# Side-chain preferences of a nanobody directed at a Lentisphaera protein

The target is a copper amine oxidase-like N-terminal domain-containing protein from Lentisphaera, and the sequence used may represent a single domain of it.

Target sequence: MRKNILIFALLSALSFSCINTPANLKNEEGQYVARNGKVIVHLDKQATDLFYPSLKYLADDLGAQITYSSKTKLAMQGKLDKGYEVSIELEQKLKSVCEVRVYSSRHKKPNDILSNQVISELLPLLQ

Starting nanobody sequence: QVQLQESGGGLVQAGGSLRLSCAASGNLDEDDVIGWYRQAPGKEREFVAAIASQVSKVYADSVKGRFTISRDNAKNTVYLQMNSLKPEDTAVYYCASTNDKYWGQGTQVTVSS

The site comprises target strand residues around H42 and L94, together with loop residues such as D44, K95 and S96. Numbering is sequential along each chain and follows no antibody scheme. All structures and outcomes here are computed, so experiments might show different effects on binding.

In the starting model, binder CDR2 residues A52, S56 and V58 gather around target H42, while CDR1 residue V33 rests on target K93 and L94. CDR3 meets target K93 and K95, and framework residues Y37 and F47 contact target S96. Each round mutates the parent sequence, meaning the best design up to that point.

## CDR2 and CDR3 beside target H42 and K93

In round 1, S56→I is expected to reduce affinity sharply. The binder's serine hydrogen-bonds to target H42, whereas the isoleucine variant has no reliably modelled binding position. Loss of the hydroxyl, added bulk or both may be responsible.

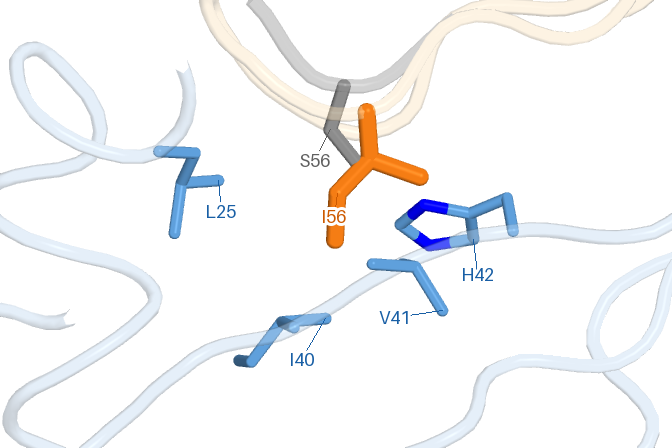
S56→I overlaid on the parent pose near target L25, I40, V41 and H42, with the old side chain gray, the new one orange and target residues blue. In every panel, a dashed line is a polar contact in that particular model; the discussion ignores those that don't recur across predictions.

Round 2 introduces T98→V in CDR3, with a large expected reduction in affinity. Binder T98 lies against target K93, but the variant cannot be placed with confidence. Valine has nearly the shape of threonine, which suggests that the trouble lies in exchanging a hydroxyl for a methyl group.

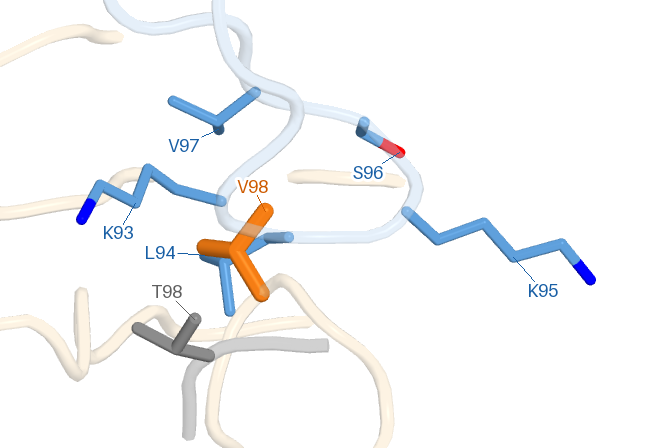
T98→V superimposed on the parent pose, beside target residues K93 through V97.

S56→L, in round 3, is expected to reduce affinity greatly. Leucine cannot reproduce the serine's hydrogen bond to target H42, and no dependable complex emerges. Since two differently branched hydrophobic residues fare alike, binder position 56 probably needs a small or polar side chain.

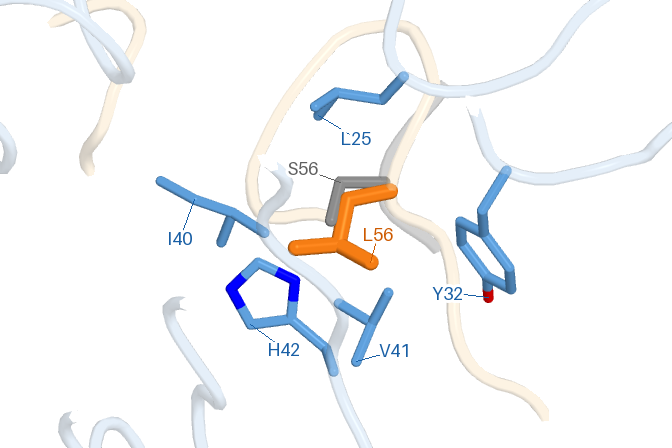
S56→L laid onto the parent pose, with target L25, Y32, I40, V41 and H42.

For T98→I in round 4, a steep reduction in affinity is expected. The threonine's contact with target K93 gives way to an uncertain binding arrangement. Together with the valine result, this suggests that nonpolar, β-branched side chains are ill suited to this spot beside a charged target residue.

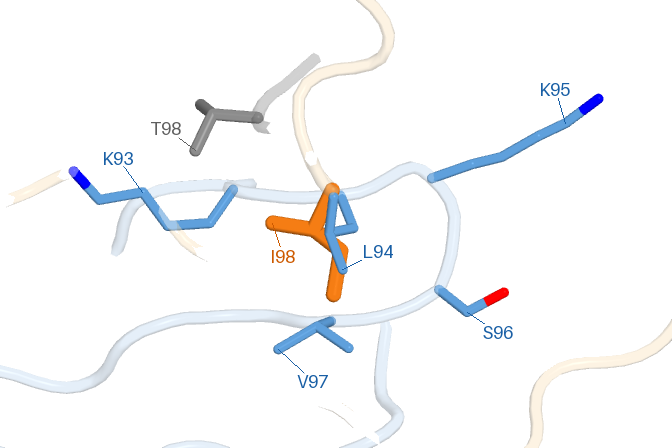
T98→I on the parent pose, alongside the target segment from K93 to V97.

## The CDR2 periphery and CDR1

Round 5 tests V55→L, which is expected to leave affinity about the same. Binder V55 only grazes target L25 and K26, and leucine makes no consistent contact. Binder A52 also loses its packing against target H42. Position 55 appears peripheral, and the parent sequence is retained.

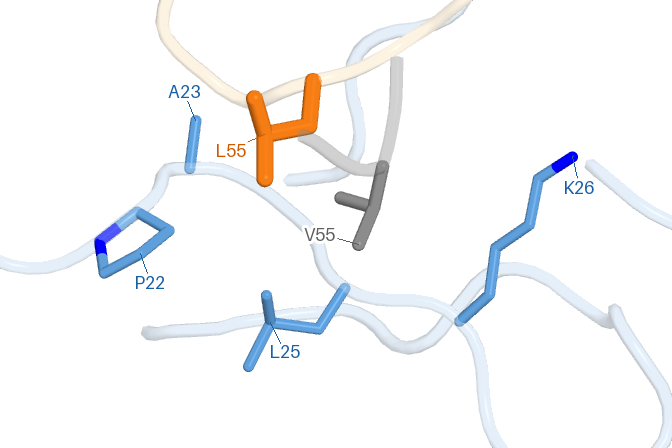
V55→L with target P22, A23, L25 and K26.

The CDR1 mutation V33→F, in round 6, is expected to reduce affinity substantially. Valine nestles against target K93 and L94, while the phenylalanine variant yields no trustworthy pose. An aromatic ring may be too large for the space that valine fills.

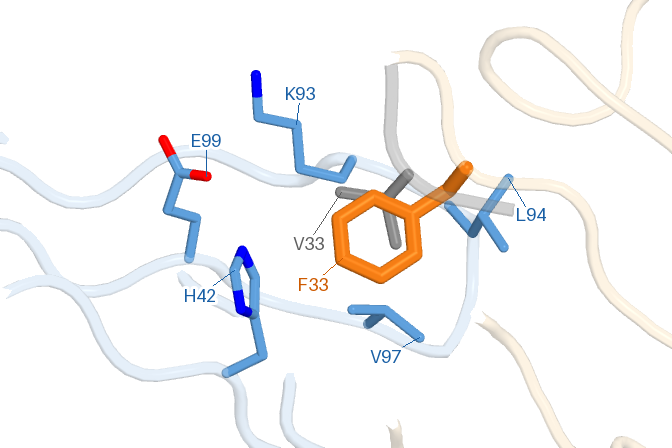
V33→F among target H42, K93, L94, V97 and E99.

Round 7 combines D31→G + A50→I, and the pair is expected to reduce affinity markedly. In the parent sequence, binder D31 brushes target I19 and K93, and binder A50 lightly touches target L94 and V97. The variant's placement is uncertain. Greater CDR1 flexibility or crowding at position 50 could contribute, but the two effects cannot be separated.

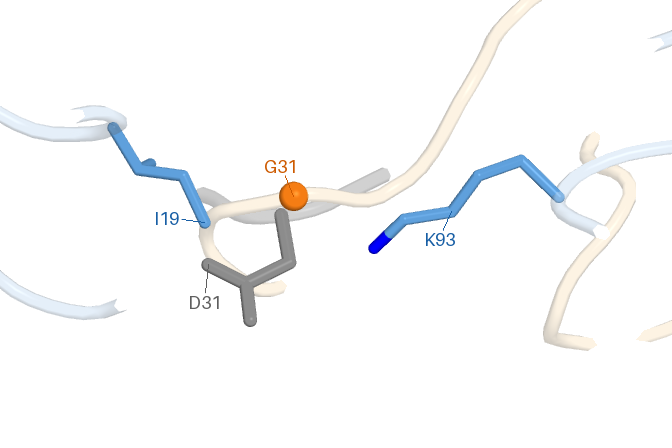
D31→G overlaid on the parent pose, near target I19 and K93.

## The surface facing target K93 and L94

Round 8 combines D32→E + T98→G, and the pair is expected to enhance affinity. Neither aspartate nor glutamate at binder position 32 contacts the target steadily in these models. Glycine replaces the threonine's packing against target K93 with slight contact at K93 and L94, and binder N99 gains a hydrogen bond to the backbone of target K95. CDR3 may settle more easily without a branched residue, although neither mutation can be credited alone. Both enter the parent sequence.

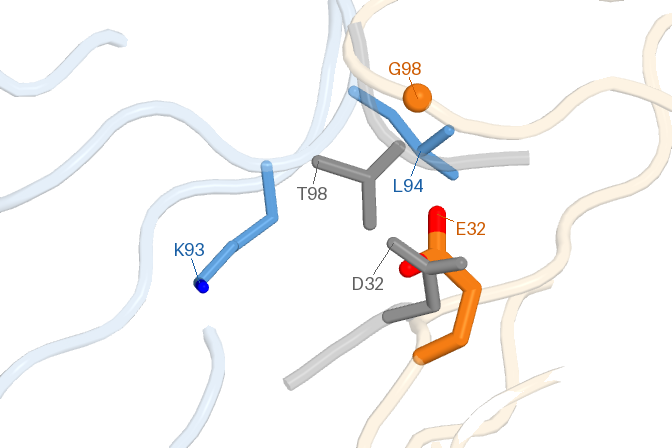
D32→E + T98→G beside target K93 and L94.

With G98→W in round 9, the expectation is a large reduction in affinity. Glycine's light contact with target K93 and L94 is replaced by no well-defined complex. The rigid indole ring plausibly obstructs the close approach of CDR3 to the target backbone.

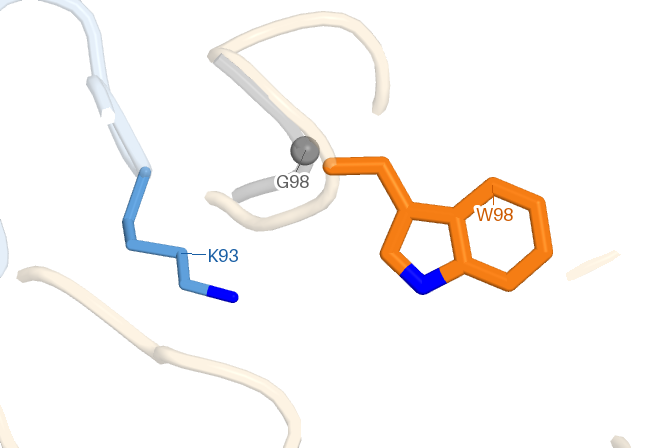
G98→W next to target K93.

G98→K, in round 10, is expected to enhance affinity and is carried forward. Like glycine, lysine only skims target K93 and L94, so local contacts do not explain the gain. Elsewhere, binder S56 acquires a hydrogen bond to target N24. A flexible, unbranched chain with a charged tip may reach toward solvent in a way that valine, isoleucine and tryptophan cannot.

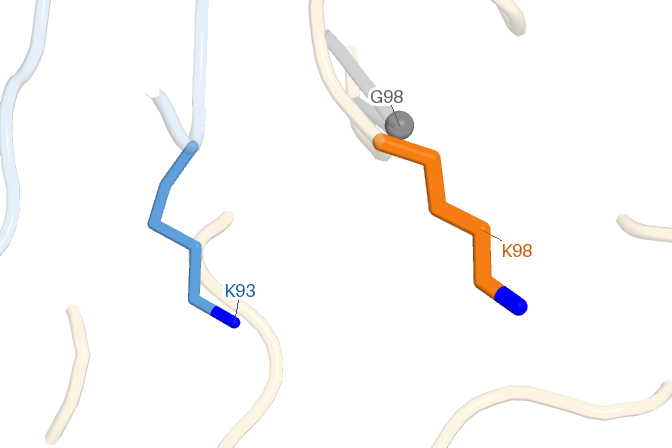
G98→K next to target K93.

## The flanks of CDR2 and CDR3

In round 11, V58→K is expected to reduce affinity severely. Binder V58 packs against target H42 and D44, whereas lysine makes only glancing contact with H42 and L43. The nanobody shifts, so that its F47 loses target D44 and V97 and its A52 loses target H42. No salt bridge to D44 appears, and compact nonpolar packing seems more valuable here than a complementary charge.

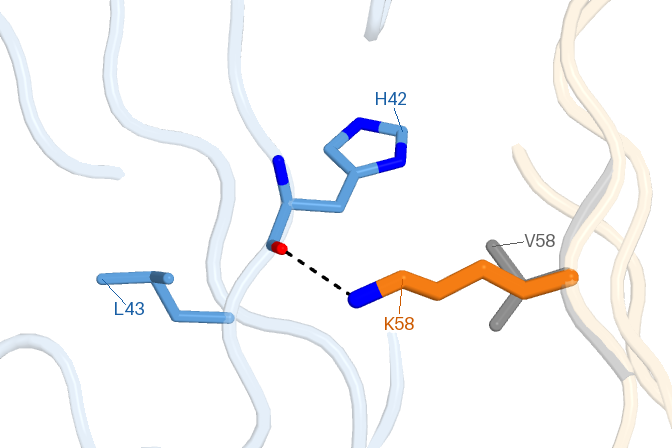
V58→K near target H42 and L43, with the parent binder laid onto the new pose.

Round 12 brings A96→W, for which a major reduction in affinity is expected. The binder's alanine is in marginal contact with target L94, and the tryptophan variant cannot be positioned reliably. Such light contact need not imply a cavity large enough for a ring.

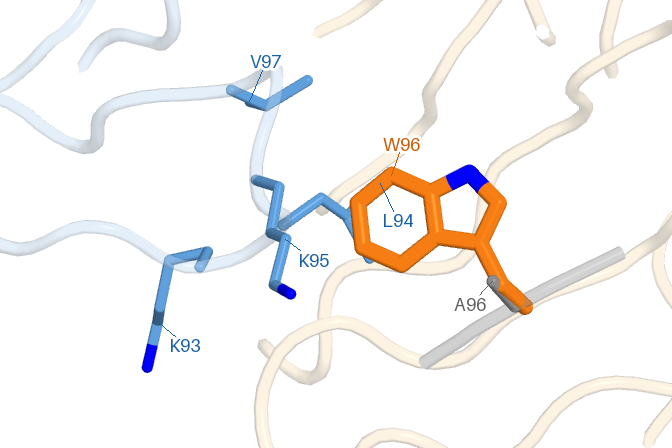
A96→W superimposed on the parent pose, with target K93, L94, K95 and V97.

Y59→D + A96→F, in round 13, is expected to reduce affinity by a wide margin. Binder Y59 and A96 only graze target D44 and L94, respectively, and the double mutant has no convincing pose. Aspartate might repel target D44, while phenylalanine might crowd the interface as proposed for tryptophan. This round isolates neither effect.

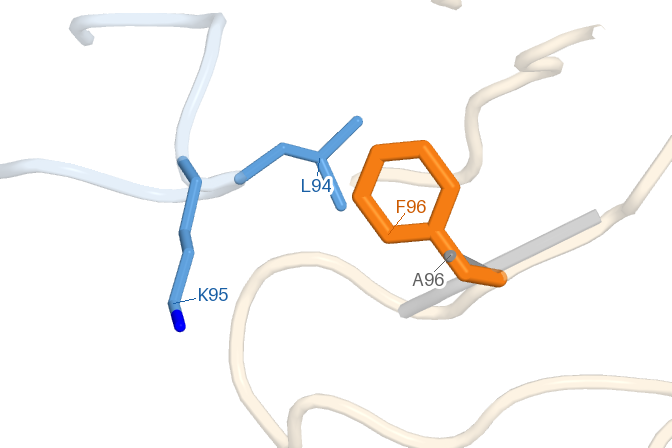
A96→F on the parent pose, beside target L94 and K95.

## CDR2 along the target strand bearing H42

The round 14 mutation, A52→G, is expected to enhance affinity and joins the parent sequence. Removing the methyl group leaves this position with only slight contact to target H42, against which binder V33 now packs. Binder S56 gains a hydrogen bond to the H42 backbone while losing the one to target N24, and binder V58 gains packing against target V97. The smaller residue apparently lets its neighbors fit the target more closely.

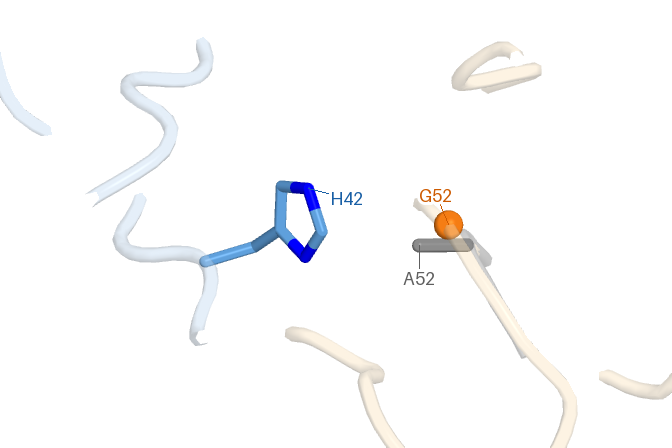
A52→G beside target H42.

In round 15, S56→V is expected to reduce affinity greatly. The serine now hydrogen-bonds to both the side chain and the backbone of target H42, and the valine variant gives no reliable complex. Even a fairly small hydrophobic replacement fares poorly, strengthening the inference that the hydroxyl matters.

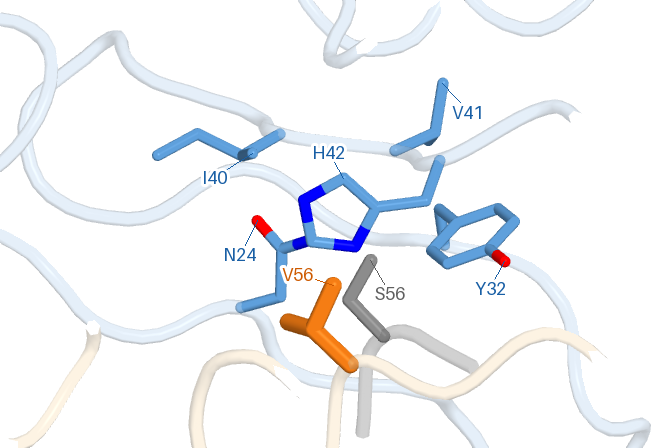
S56→V with target N24, Y32, I40, V41 and H42.

Round 16 pairs S53→G + V55→D, a combination expected to enhance affinity, and both mutations are kept. Binder S53 has no persistent contact, whereas glycine lightly touches target I40 and H42. Binder V55 brushes target K26, but aspartate has no steady partner, so a salt bridge does not account for the result. Between them, binder Q54 gains a hydrogen bond to the backbone of target K38 and packs against V39 and I40. The mutations may reshape the CDR2 turn, though their separate contributions are unknown.

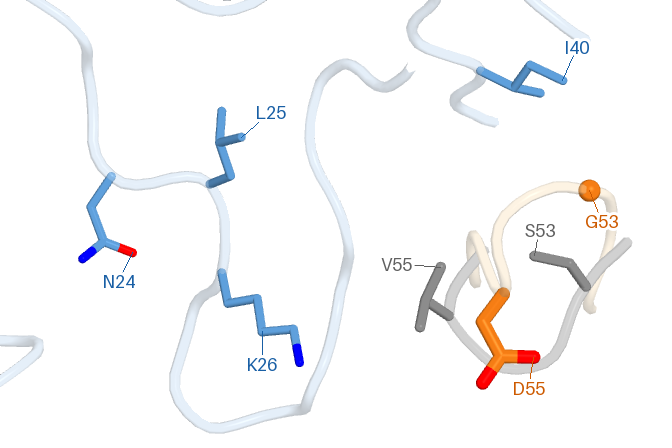
S53→G + V55→D near target N24, L25, K26 and I40.

## The assembled interface

The best design is that of round 16, which carries D32→E + A52→G + S53→G + V55→D + T98→K relative to the start. Together these mutations are expected to enhance affinity greatly, and the interface is predicted with confidence.

Final nanobody sequence: QVQLQESGGGLVQAGGSLRLSCAASGNLDEDEVIGWYRQAPGKEREFVAAIGGQDSKVYADSVKGRFTISRDNAKNTVYLQMNSLKPEDTAVYYCASKNDKYWGQGTQVTVSS

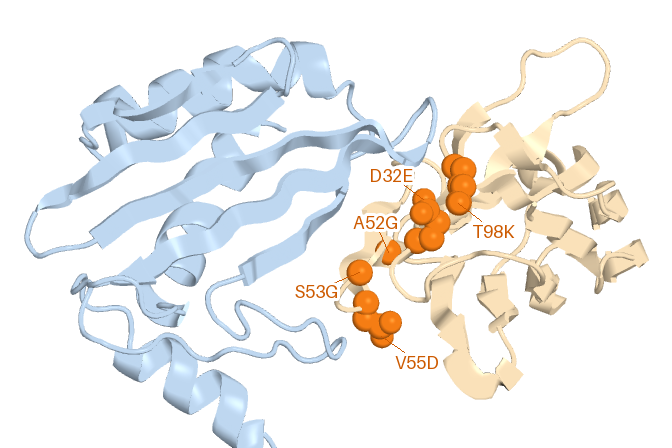
The whole final complex, with the target pale blue, the binder pale orange and side chains that differ from the start shown as orange spheres.

The predictions favor a binder that hydrogen-bonds to the target's exposed backbone. In CDR2, Q54 uses its polar groups to engage the backbone of target K38 and I40, and the small, hydroxyl-bearing S56 bonds to the backbone and side chain of target H42. In CDR3, N99 bonds to the backbone of target K93 and K95, and D100 to that of K95. Binder E32 forms a salt bridge with target K93 in the final model, although that contact is absent when the mutation first appears.

Compact valines at binder positions 33 and 58 supply the favored packing, the former against target H42, K93 and L94 and the latter against H42, L43, D44 and V97. The framework aromatics Y37 and F47 cover the region around target S96. Like Q54, N99 and D100, they are never mutated, so their importance is inferred from contacts alone.

Around these contacts, the predictions favor glycine at binder position 52, glycine at 53 together with aspartate at 55, and a flexible lysine at 98. They disfavor hydrophobic replacements for S56, lysine at 58, nonpolar β-branched residues at 98, and large aromatic rings at 33, 96 or 98. In these models, gains accompany new contacts made by residues already present, while added hydrophobic bulk brings no predicted benefit.